User: My target is a TfoX N-terminal domain-containing protein from Pseudomonadota: MAAADSFHEYVKELFAGVGPVQIKRMFGGAGGYADGVMFLLLGNETIHIKVDDALKLELREEGSGPFAWTPQGGPRAGETIDLGYWRLPDSALDDPDEAAIWGRKALAVARAKAAGRPKKPARARAVKQKSSATSKTTKKNKR

My starting nanobody is: EVQLVESGGGVVQPGGSLRLSCVASRIISSRGTKAWYRQTPGNQRDWLATIVAKRYMNYADSVKGRFTVSRDNAKNTVYLQMNSLRPEDTALYYCRDVPNDYWGQGTLVTVSS

Backbone model:
Amino acid sequence: MAAADSFHEYVKELFAGVGPVQIKRMFGGAGGYADGVMFLLLGNETIHIKVDDALKLELREEGSGPFAWTPQGGPRAGETIDLGYWRLPDSALDDPDEAAIWGRKALAVARAKAAGRPKKPARARAVKQKSSATSKTTKKNKR
Amino acid sequence: EVQLVESGGGVVQPGGSLRLSCVASRIISSRGTKAWYRQTPGNQRDWLATIVAKRYMNYADSVKGRFTVSRDNAKNTVYLQMNSLRPEDTALYYCRDVPNDYWGQGTLVTVSS
Repeated sequence: MAAADSFHEYVKELFAGVGPVQIKRMFGGAGGYADGVMFLLLGNETIHIKVDDALKLELREEGSGPFAWTPQGGPRAGETIDLGYWRLPDSALDDPDEAAIWGRKALAVARAKAAGRPKKPARARAVKQKSSATSKTTKKNKR
Repeated sequence: EVQLVESGGGVVQPGGSLRLSCVASRIISSRGTKAWYRQTPGNQRDWLATIVAKRYMNYADSVKGRFTVSRDNAKNTVYLQMNSLRPEDTALYYCRDVPNDYWGQGTLVTVSS
């Protein structure tokens, strides 16, 4: 079942605390974007947020779990594919302040992953994705 | 074990009303997406309505204006209020927990004079 336009408006309102959210439709669902970075996955009128390993631990404590997709054709048919999105916690579904907290965490994850991906010409080297320790390039960096 | 239990079906005359209930086990999200479906013999299940939290509801064209989905989060229960029932509404009605793809056993609604 494809999502209706009214569901996309509900999602935009729910995550308004993250900033303007743009919804882009795709087969069977949609993606939610902030500043061109996808941090929401919408399908079957459900909401999932972009995760890394740390955010999965927080979400597991809230009873959340992964969105799992199983292709019906092609070379990976029948294989469950981890798309890197987990369900938004139940309590956030009618609480925009809580949804914004989770949304900002997911957006930060999505931005960090986008910044770390190689680009054709030059790769920007984000200094320390996690902050605390410094300085290095990673390790020792060229500072 | 049984995760969803529908109830409230029965026999009603055309133009009548029924309210169906779907009680979910405590391990199922009380605000998460639930949907109602119905099935007649020899056919696939037809989607009727979806609810997310208490803020988003959507309906199939065939039931818009006659059916209303709602929920009581404290009871982990979703309802389908069915008004202006017609003979073609006769079916087995199912509740689905969409994130987990759990289905109940169904409750039978018969609309007959």

How does it sit on the target?

Expert: Its first binding loop, CDR1, meets target Asp90, Asp94 and Glu45. CDR2 rests against Glu45 and the target helices carrying Phe7, Tyr10 and Leu93, while CDR3 reaches target Asn44 and Thr46. Numbering is sequential along each chain. All structures and outcomes here are computed rather than measured, so real binding may differ.

User: Binder Ser29 and Ser30 hydrogen-bond to target Asp90, and binder Tyr56 to target Glu45. Are Ser29Ala, Ser30Gly and Tyr56Phe together likely to reinforce the interaction?

Expert: No, they likely undermine it severely, and no reliable pose emerges. Each swap removes a hydrogen-bonding hydroxyl, a plausible cost, though their effects cannot be separated.

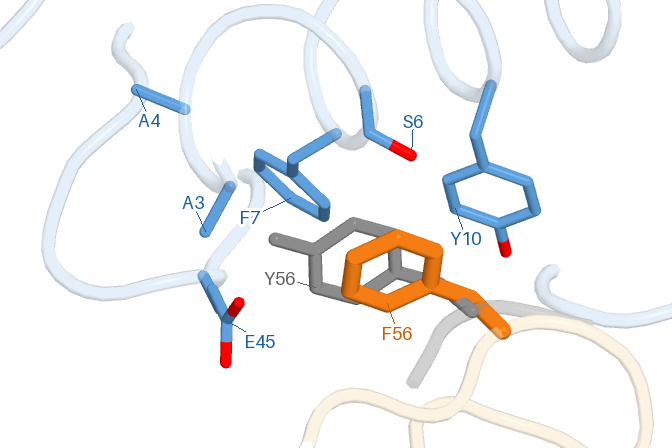
Tyr56Phe, with the old side chain gray, the new one orange, and target residues including Phe7, Tyr10 and Glu45 blue. Throughout, dashed lines are the polar contacts of just the one model drawn; the discussion ignores those that don't recur across predictions.

User: Binder Tyr56 also lies against target Ser6, Phe7 and Tyr10. In which direction does Tyr56Asp push binding?

Expert: Sharply downward in the prediction, with no dependable placement. Aspartate probably gives up the aromatic packing while bringing a negative charge near target Glu45.

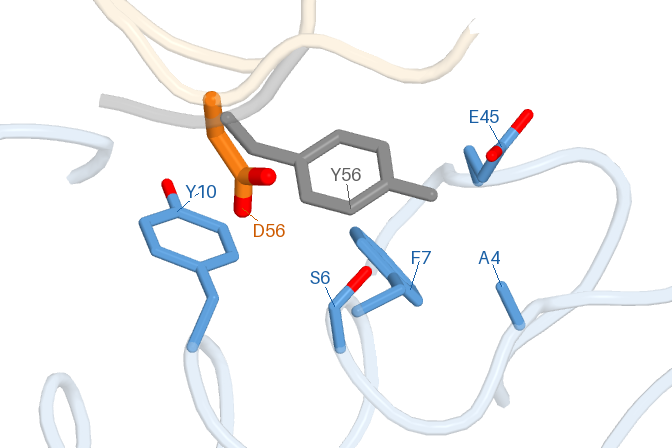
Tyr56Asp overlaid on the earlier pose, near target Phe7, Tyr10 and Glu45.

User: Binder Arg31 forms a salt bridge with target Asp94, which binder Lys54 grazes, and binder Ala53 touches target Leu93. What do Arg31Tyr, Ala53Leu and Lys54Gly do to binding?

Expert: They greatly weaken predicted binding and leave the pose uncertain. Losing positive charges beside an acidic patch could contribute, as could the added bulk.

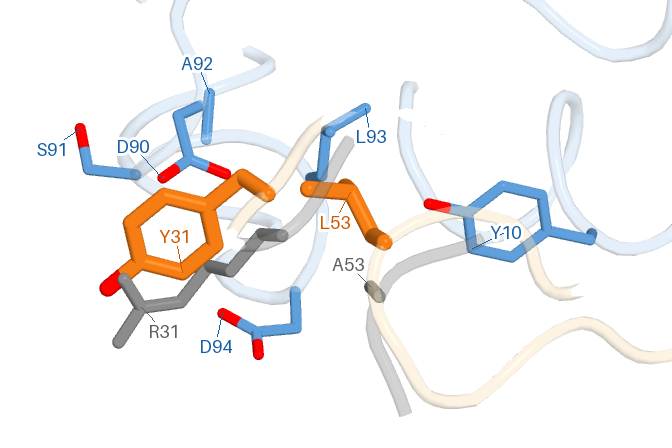
Arg31Tyr and Ala53Leu overlaid on the earlier pose, near target Asp90, Leu93 and Asp94.

User: Binder Val52 nestles against target Tyr10 and Leu93. Is Val52Lys likely to reinforce the interaction?

Expert: No, it likely undermines it badly. The new contacts are unresolved, but a long, charged side chain seems ill suited to this hydrophobic spot.

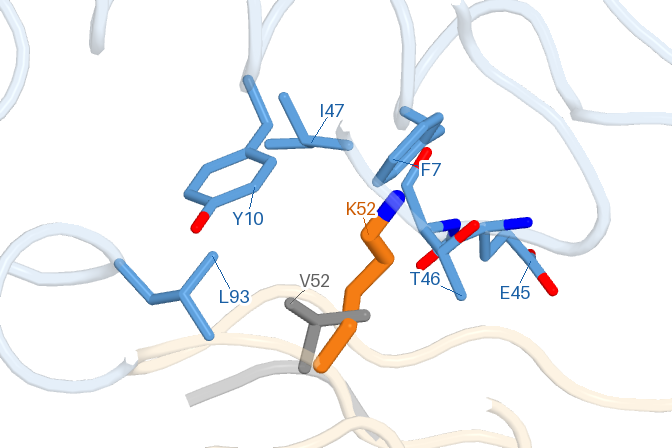
Val52Lys overlaid on the earlier pose, near target Tyr10, Glu45 and Leu93.

User: Binder Arg55 leans on target Tyr10 and Asp94, hydrogen-bonding to the latter's backbone. Which way does Arg55Tyr push binding?

Expert: Downward, by prediction, without a trustworthy pose. Tyrosine may lack the flexible reach and positive charge that suit target Asp94.

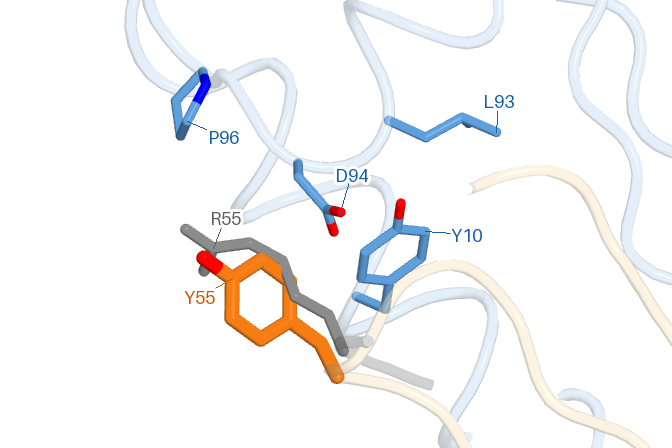
Arg55Tyr beside target Tyr10, Asp94 and Pro96.

User: Binder Thr50 rests against target Glu45. What does Thr50Val do to binding?

Expert: It strengthens predicted binding, making this candidate the current lead. Val50 keeps that contact. Binder Tyr56 gains a hydrogen bond to target Phe7's backbone but stops packing against Glu45, and binder Arg55 leaves target Tyr10. Trading a hydroxyl for a methyl may let the loop settle differently, though the contacts give no clear explanation.

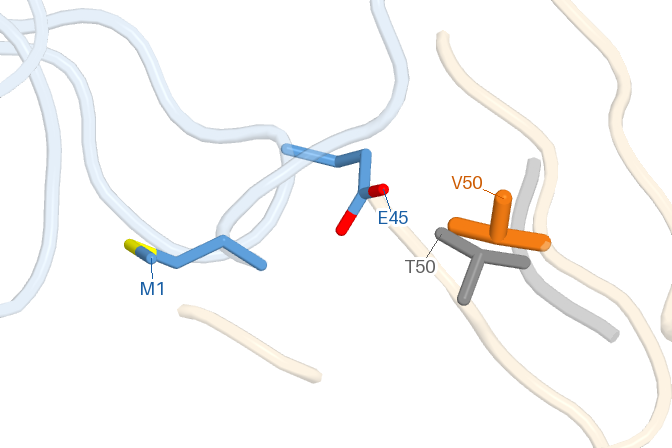
Thr50Val beside target Met1 and Glu45.

User: Binder Thr33 touches target Glu45 and hydrogen-bonds to its backbone. Is Thr33Arg likely to reinforce the current lead's interaction?

Expert: No, it likely undermines it greatly. Arg33 forms a salt bridge with target Glu45 and bonds to target Asn44's backbone, but the original backbone bond disappears. Among other shifts, binder Val50 and Val52 lose contact with target Glu45 and Tyr10, respectively. The longer side chain may disturb the surrounding fit more than a salt bridge can repay.

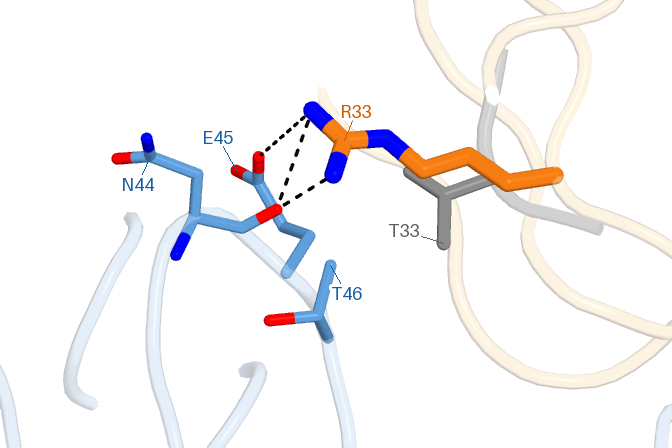
Thr33Arg beside target Asn44, Glu45 and Thr46.

User: Binder Ser29 and Thr33 bond to target Asp90 and Glu45, respectively, while binder Lys54 skims target Asp94. In which direction do Ser29His, Thr33Tyr and Lys54Tyr push binding?

Expert: Steeply downward, as modelled, with no settled pose. Rings may crowd sites suited to small hydrogen-bonding residues, but no single swap can be blamed.

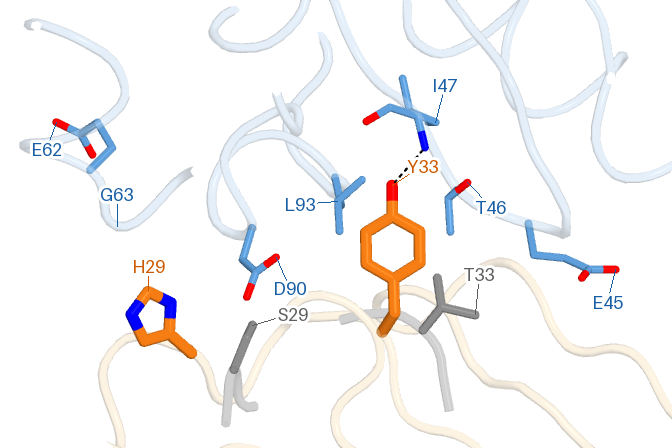
Thr33Tyr and Ser29His near target Glu45, Thr46 and Asp90.

User: Binder Ala53 now sits against target Leu93 and Asp94. What does Ala53His do to binding?

Expert: It is expected to weaken binding greatly. The placement is unreliable, but there is probably too little room for a ring against this helix.

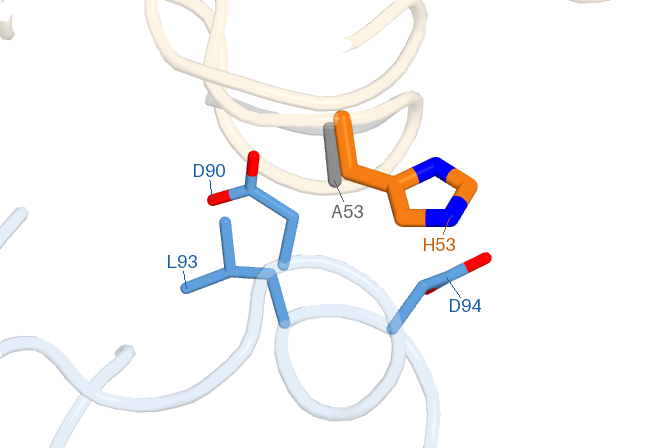
Ala53His beside target Asp90, Leu93 and Asp94.

User: Binder Val52 still touches target Tyr10 and Leu93. Is Val52Ile likely to reinforce the interaction?

Expert: No, it likely undermines it. Ile52 keeps both neighbors and adds target Phe7 and Glu45, so the contacts do not explain the decline. Perhaps even one extra carbon strains the fit.

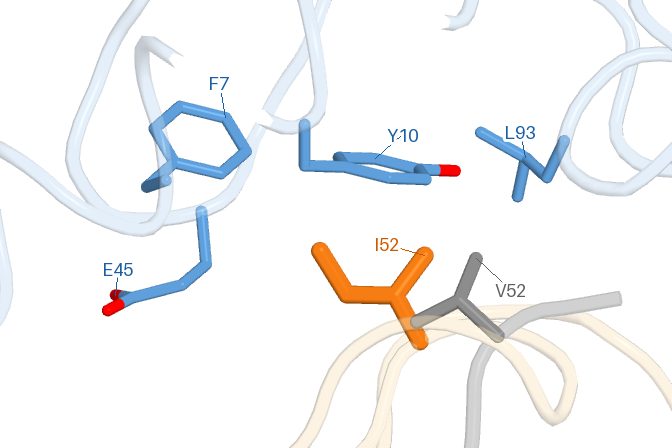
Val52Ile among target Phe7, Tyr10, Glu45 and Leu93.

User: Binder Gly32 brushes target Asp90 and Leu93, partners of binder Ser29 and Val52, respectively. Which way do Ser29Tyr, Gly32His and Val52Tyr push binding?

Expert: Far downward in the prediction, leaving no credible pose. All three enlarge small residues, so collective crowding is plausible.

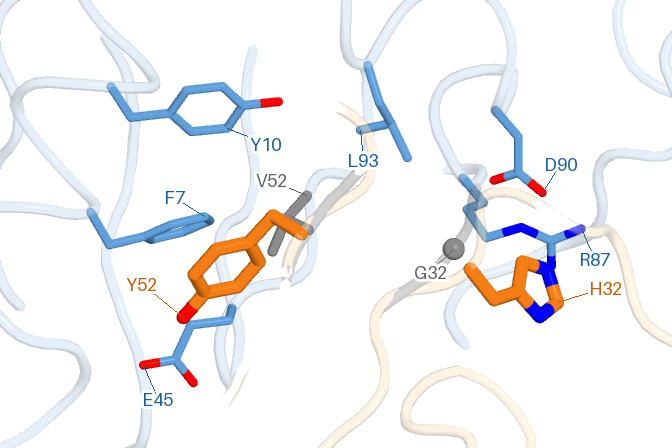
Val52Tyr and Gly32His overlaid on the earlier pose, near target Tyr10, Asp90 and Leu93.

User: Binder Ser29 bonds to target Asp90, binder Ala53 meets target Leu93 and Asp94, and binder Asn58 grazes target Ala4 and Ser6. What do Ser29Gly, Ala53Pro and Asn58Met do to binding?

Expert: They weaken modelled binding severely, and the contacts cannot be assigned. Glycine loosens a backbone and proline restricts it, so both loops might change shape.

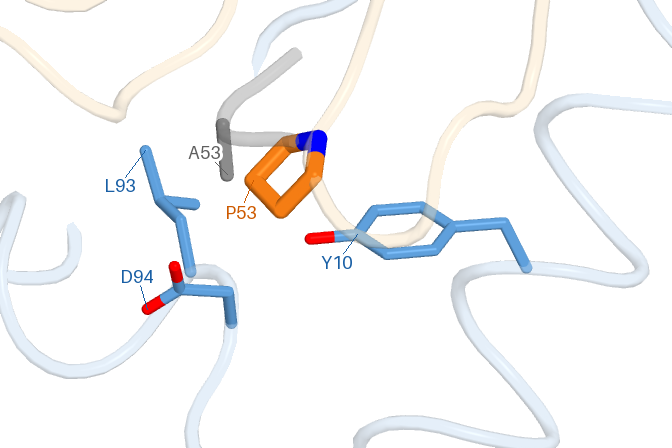
Ala53Pro beside target Tyr10, Leu93 and Asp94.

User: Binder Pro99 only just reaches target Thr46. Is Pro99Tyr likely to reinforce the interaction?

Expert: Yes, it likely does, and it joins Val50 in the current lead. Tyr99 lies against target Thr46, His48 and Arg87 and hydrogen-bonds to target Ile47's backbone. Binder Ser30 and Arg31 gain bonds to target Asp90, although binder Val52 loses target Leu93. The ring probably covers strand surface that proline leaves unused, with a hydrogen bond to steady it.

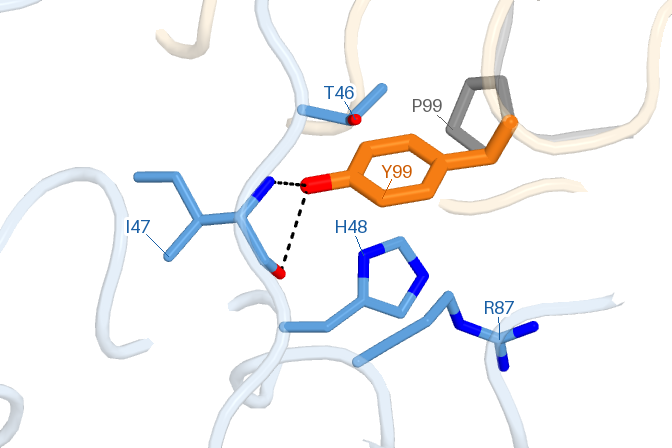
Pro99Tyr beside target Thr46, Ile47, His48 and Arg87.

User: Binder Ser30 bonds to target Asp90, binder Lys34 has no steady target partner, and binder Val98 skims target Asn44 and Thr46. In which direction do Ser30Lys, Lys34Arg and Val98Met push binding?

Expert: Upward, as predicted, so all three enter the current lead. Lys30 merely brushes target Asp90, Arg34 still lacks a steady partner, and Met98 settles against target Asn44. Methionine's reach or extra positive charge near the acidic patch may help, but this candidate isolates neither.

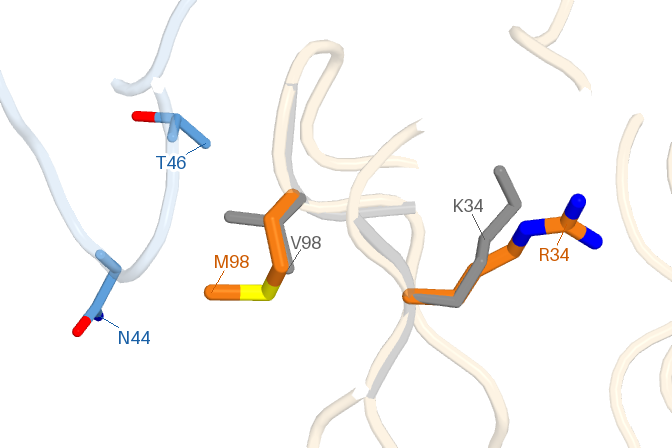
Val98Met and Lys34Arg with target Asn44 and Thr46, the old binder overlaid on the new pose.

User: Binder Arg31 now touches target Leu93 and forms salt bridges with target Asp90 and Asp94. What does Arg31Tyr alone do to binding?

Expert: It weakens predicted binding. Tyr31 retains only packing against target Asp90, and binder Gly32 loses its backbone bond to that residue. A neutral ring apparently cannot replace a positive charge spanning both aspartates.

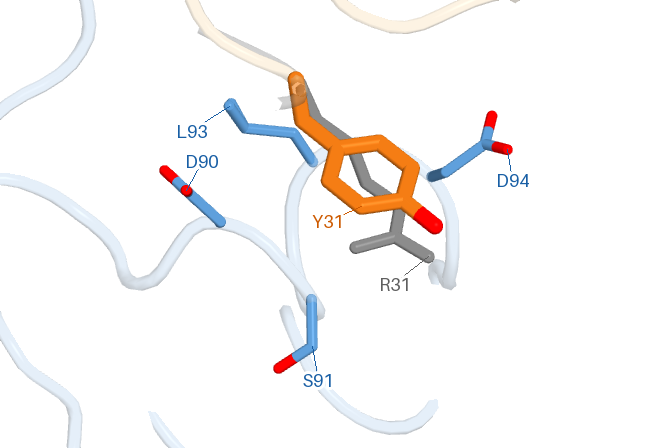
Arg31Tyr beside target Asp90, Leu93 and Asp94.

User: Binder Ser29 bonds to target Asp90, binder Val52 touches target Tyr10, and binder Tyr102 makes no lasting target contact. Are Ser29Ile, Val52Pro and Tyr102Phe likely to reinforce the interaction?

Expert: No, they likely undermine it heavily, with no convincing pose. The lost serine hydroxyl or a backbone distorted by proline could be responsible.

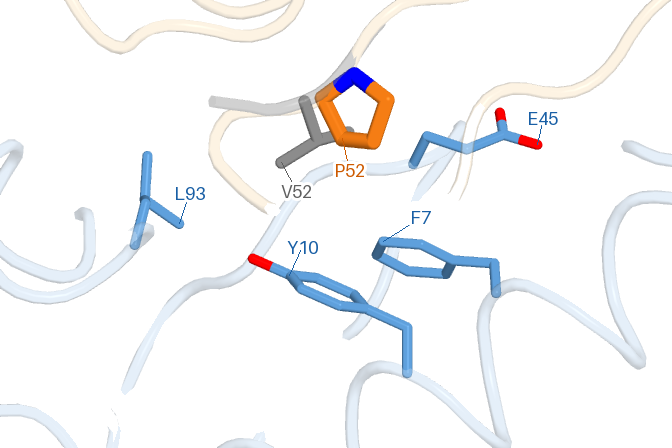
Val52Pro overlaid on the earlier pose, near target Phe7, Tyr10 and Leu93.

User: Binder Thr33 still rests on target Glu45 and bonds to its backbone. Which way does Thr33Met push binding?

Expert: Strongly downward, as computed, and the placement is uncertain. Methionine is longer and lacks the hydroxyl, again suggesting that this site prefers a short hydrogen-bonding side chain.

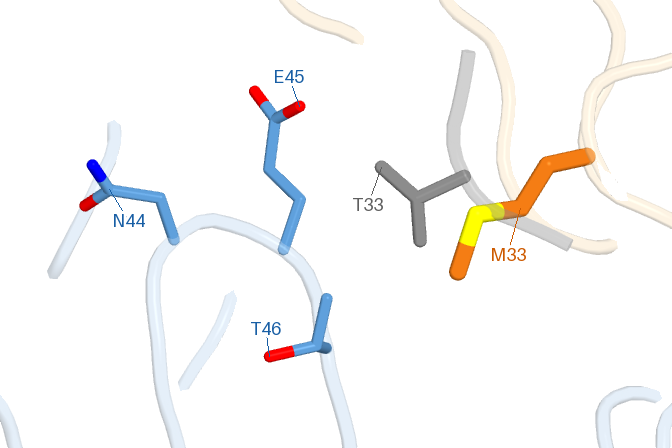
Thr33Met beside target Asn44, Glu45 and Thr46.

User: Which design comes out best overall?

Expert: The one carrying Ser30Lys, Lys34Arg, Thr50Val, Val98Met and Pro99Tyr. It is predicted to bind far better than the start, with a confidently modelled interface.

Its sequence is: EVQLVESGGGVVQPGGSLRLSCVASRIISKRGTRAWYRQTPGNQRDWLAVIVAKRYMNYADSVKGRFTVSRDNAKNTVYLQMNSLRPEDTALYYCRDMYNDYWGQGTLVTVSS

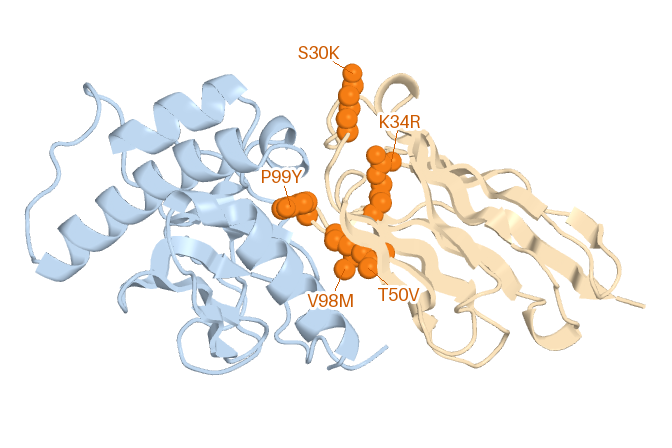
The final complex, with the target pale blue, the binder pale orange and side chains that differ from the start as orange spheres.

User: What does this target want from a binder?

Expert: The predictions favor arginine at binder position 31, pairing with target Asp90 and Asp94, and threonine at 33, bonding to target Glu45's backbone. Binder Ser29 and Gly32 also bond to target Asp90, though no single swap tests them.

In CDR2, they favor compact hydrophobic residues: valine at 50 and 52 and alanine at 53, facing target Glu45, Tyr10 and Leu93, respectively. Alongside these, binder Arg55 reaches target Asp94, and binder Tyr56 supplies a ring and hydrogen bonds along the target's N-terminal helix. In CDR3, they favor tyrosine at 99 against the target's strands. Binder Met98, Lys30 and Arg34 are supported only as a set.

They disfavor long or bulky side chains at binder positions 33, 52 and 53, tyrosine replacing Arg31 or Arg55, and aspartate at 56. Extra contacts alone, even a new salt bridge, do not ensure better predicted binding.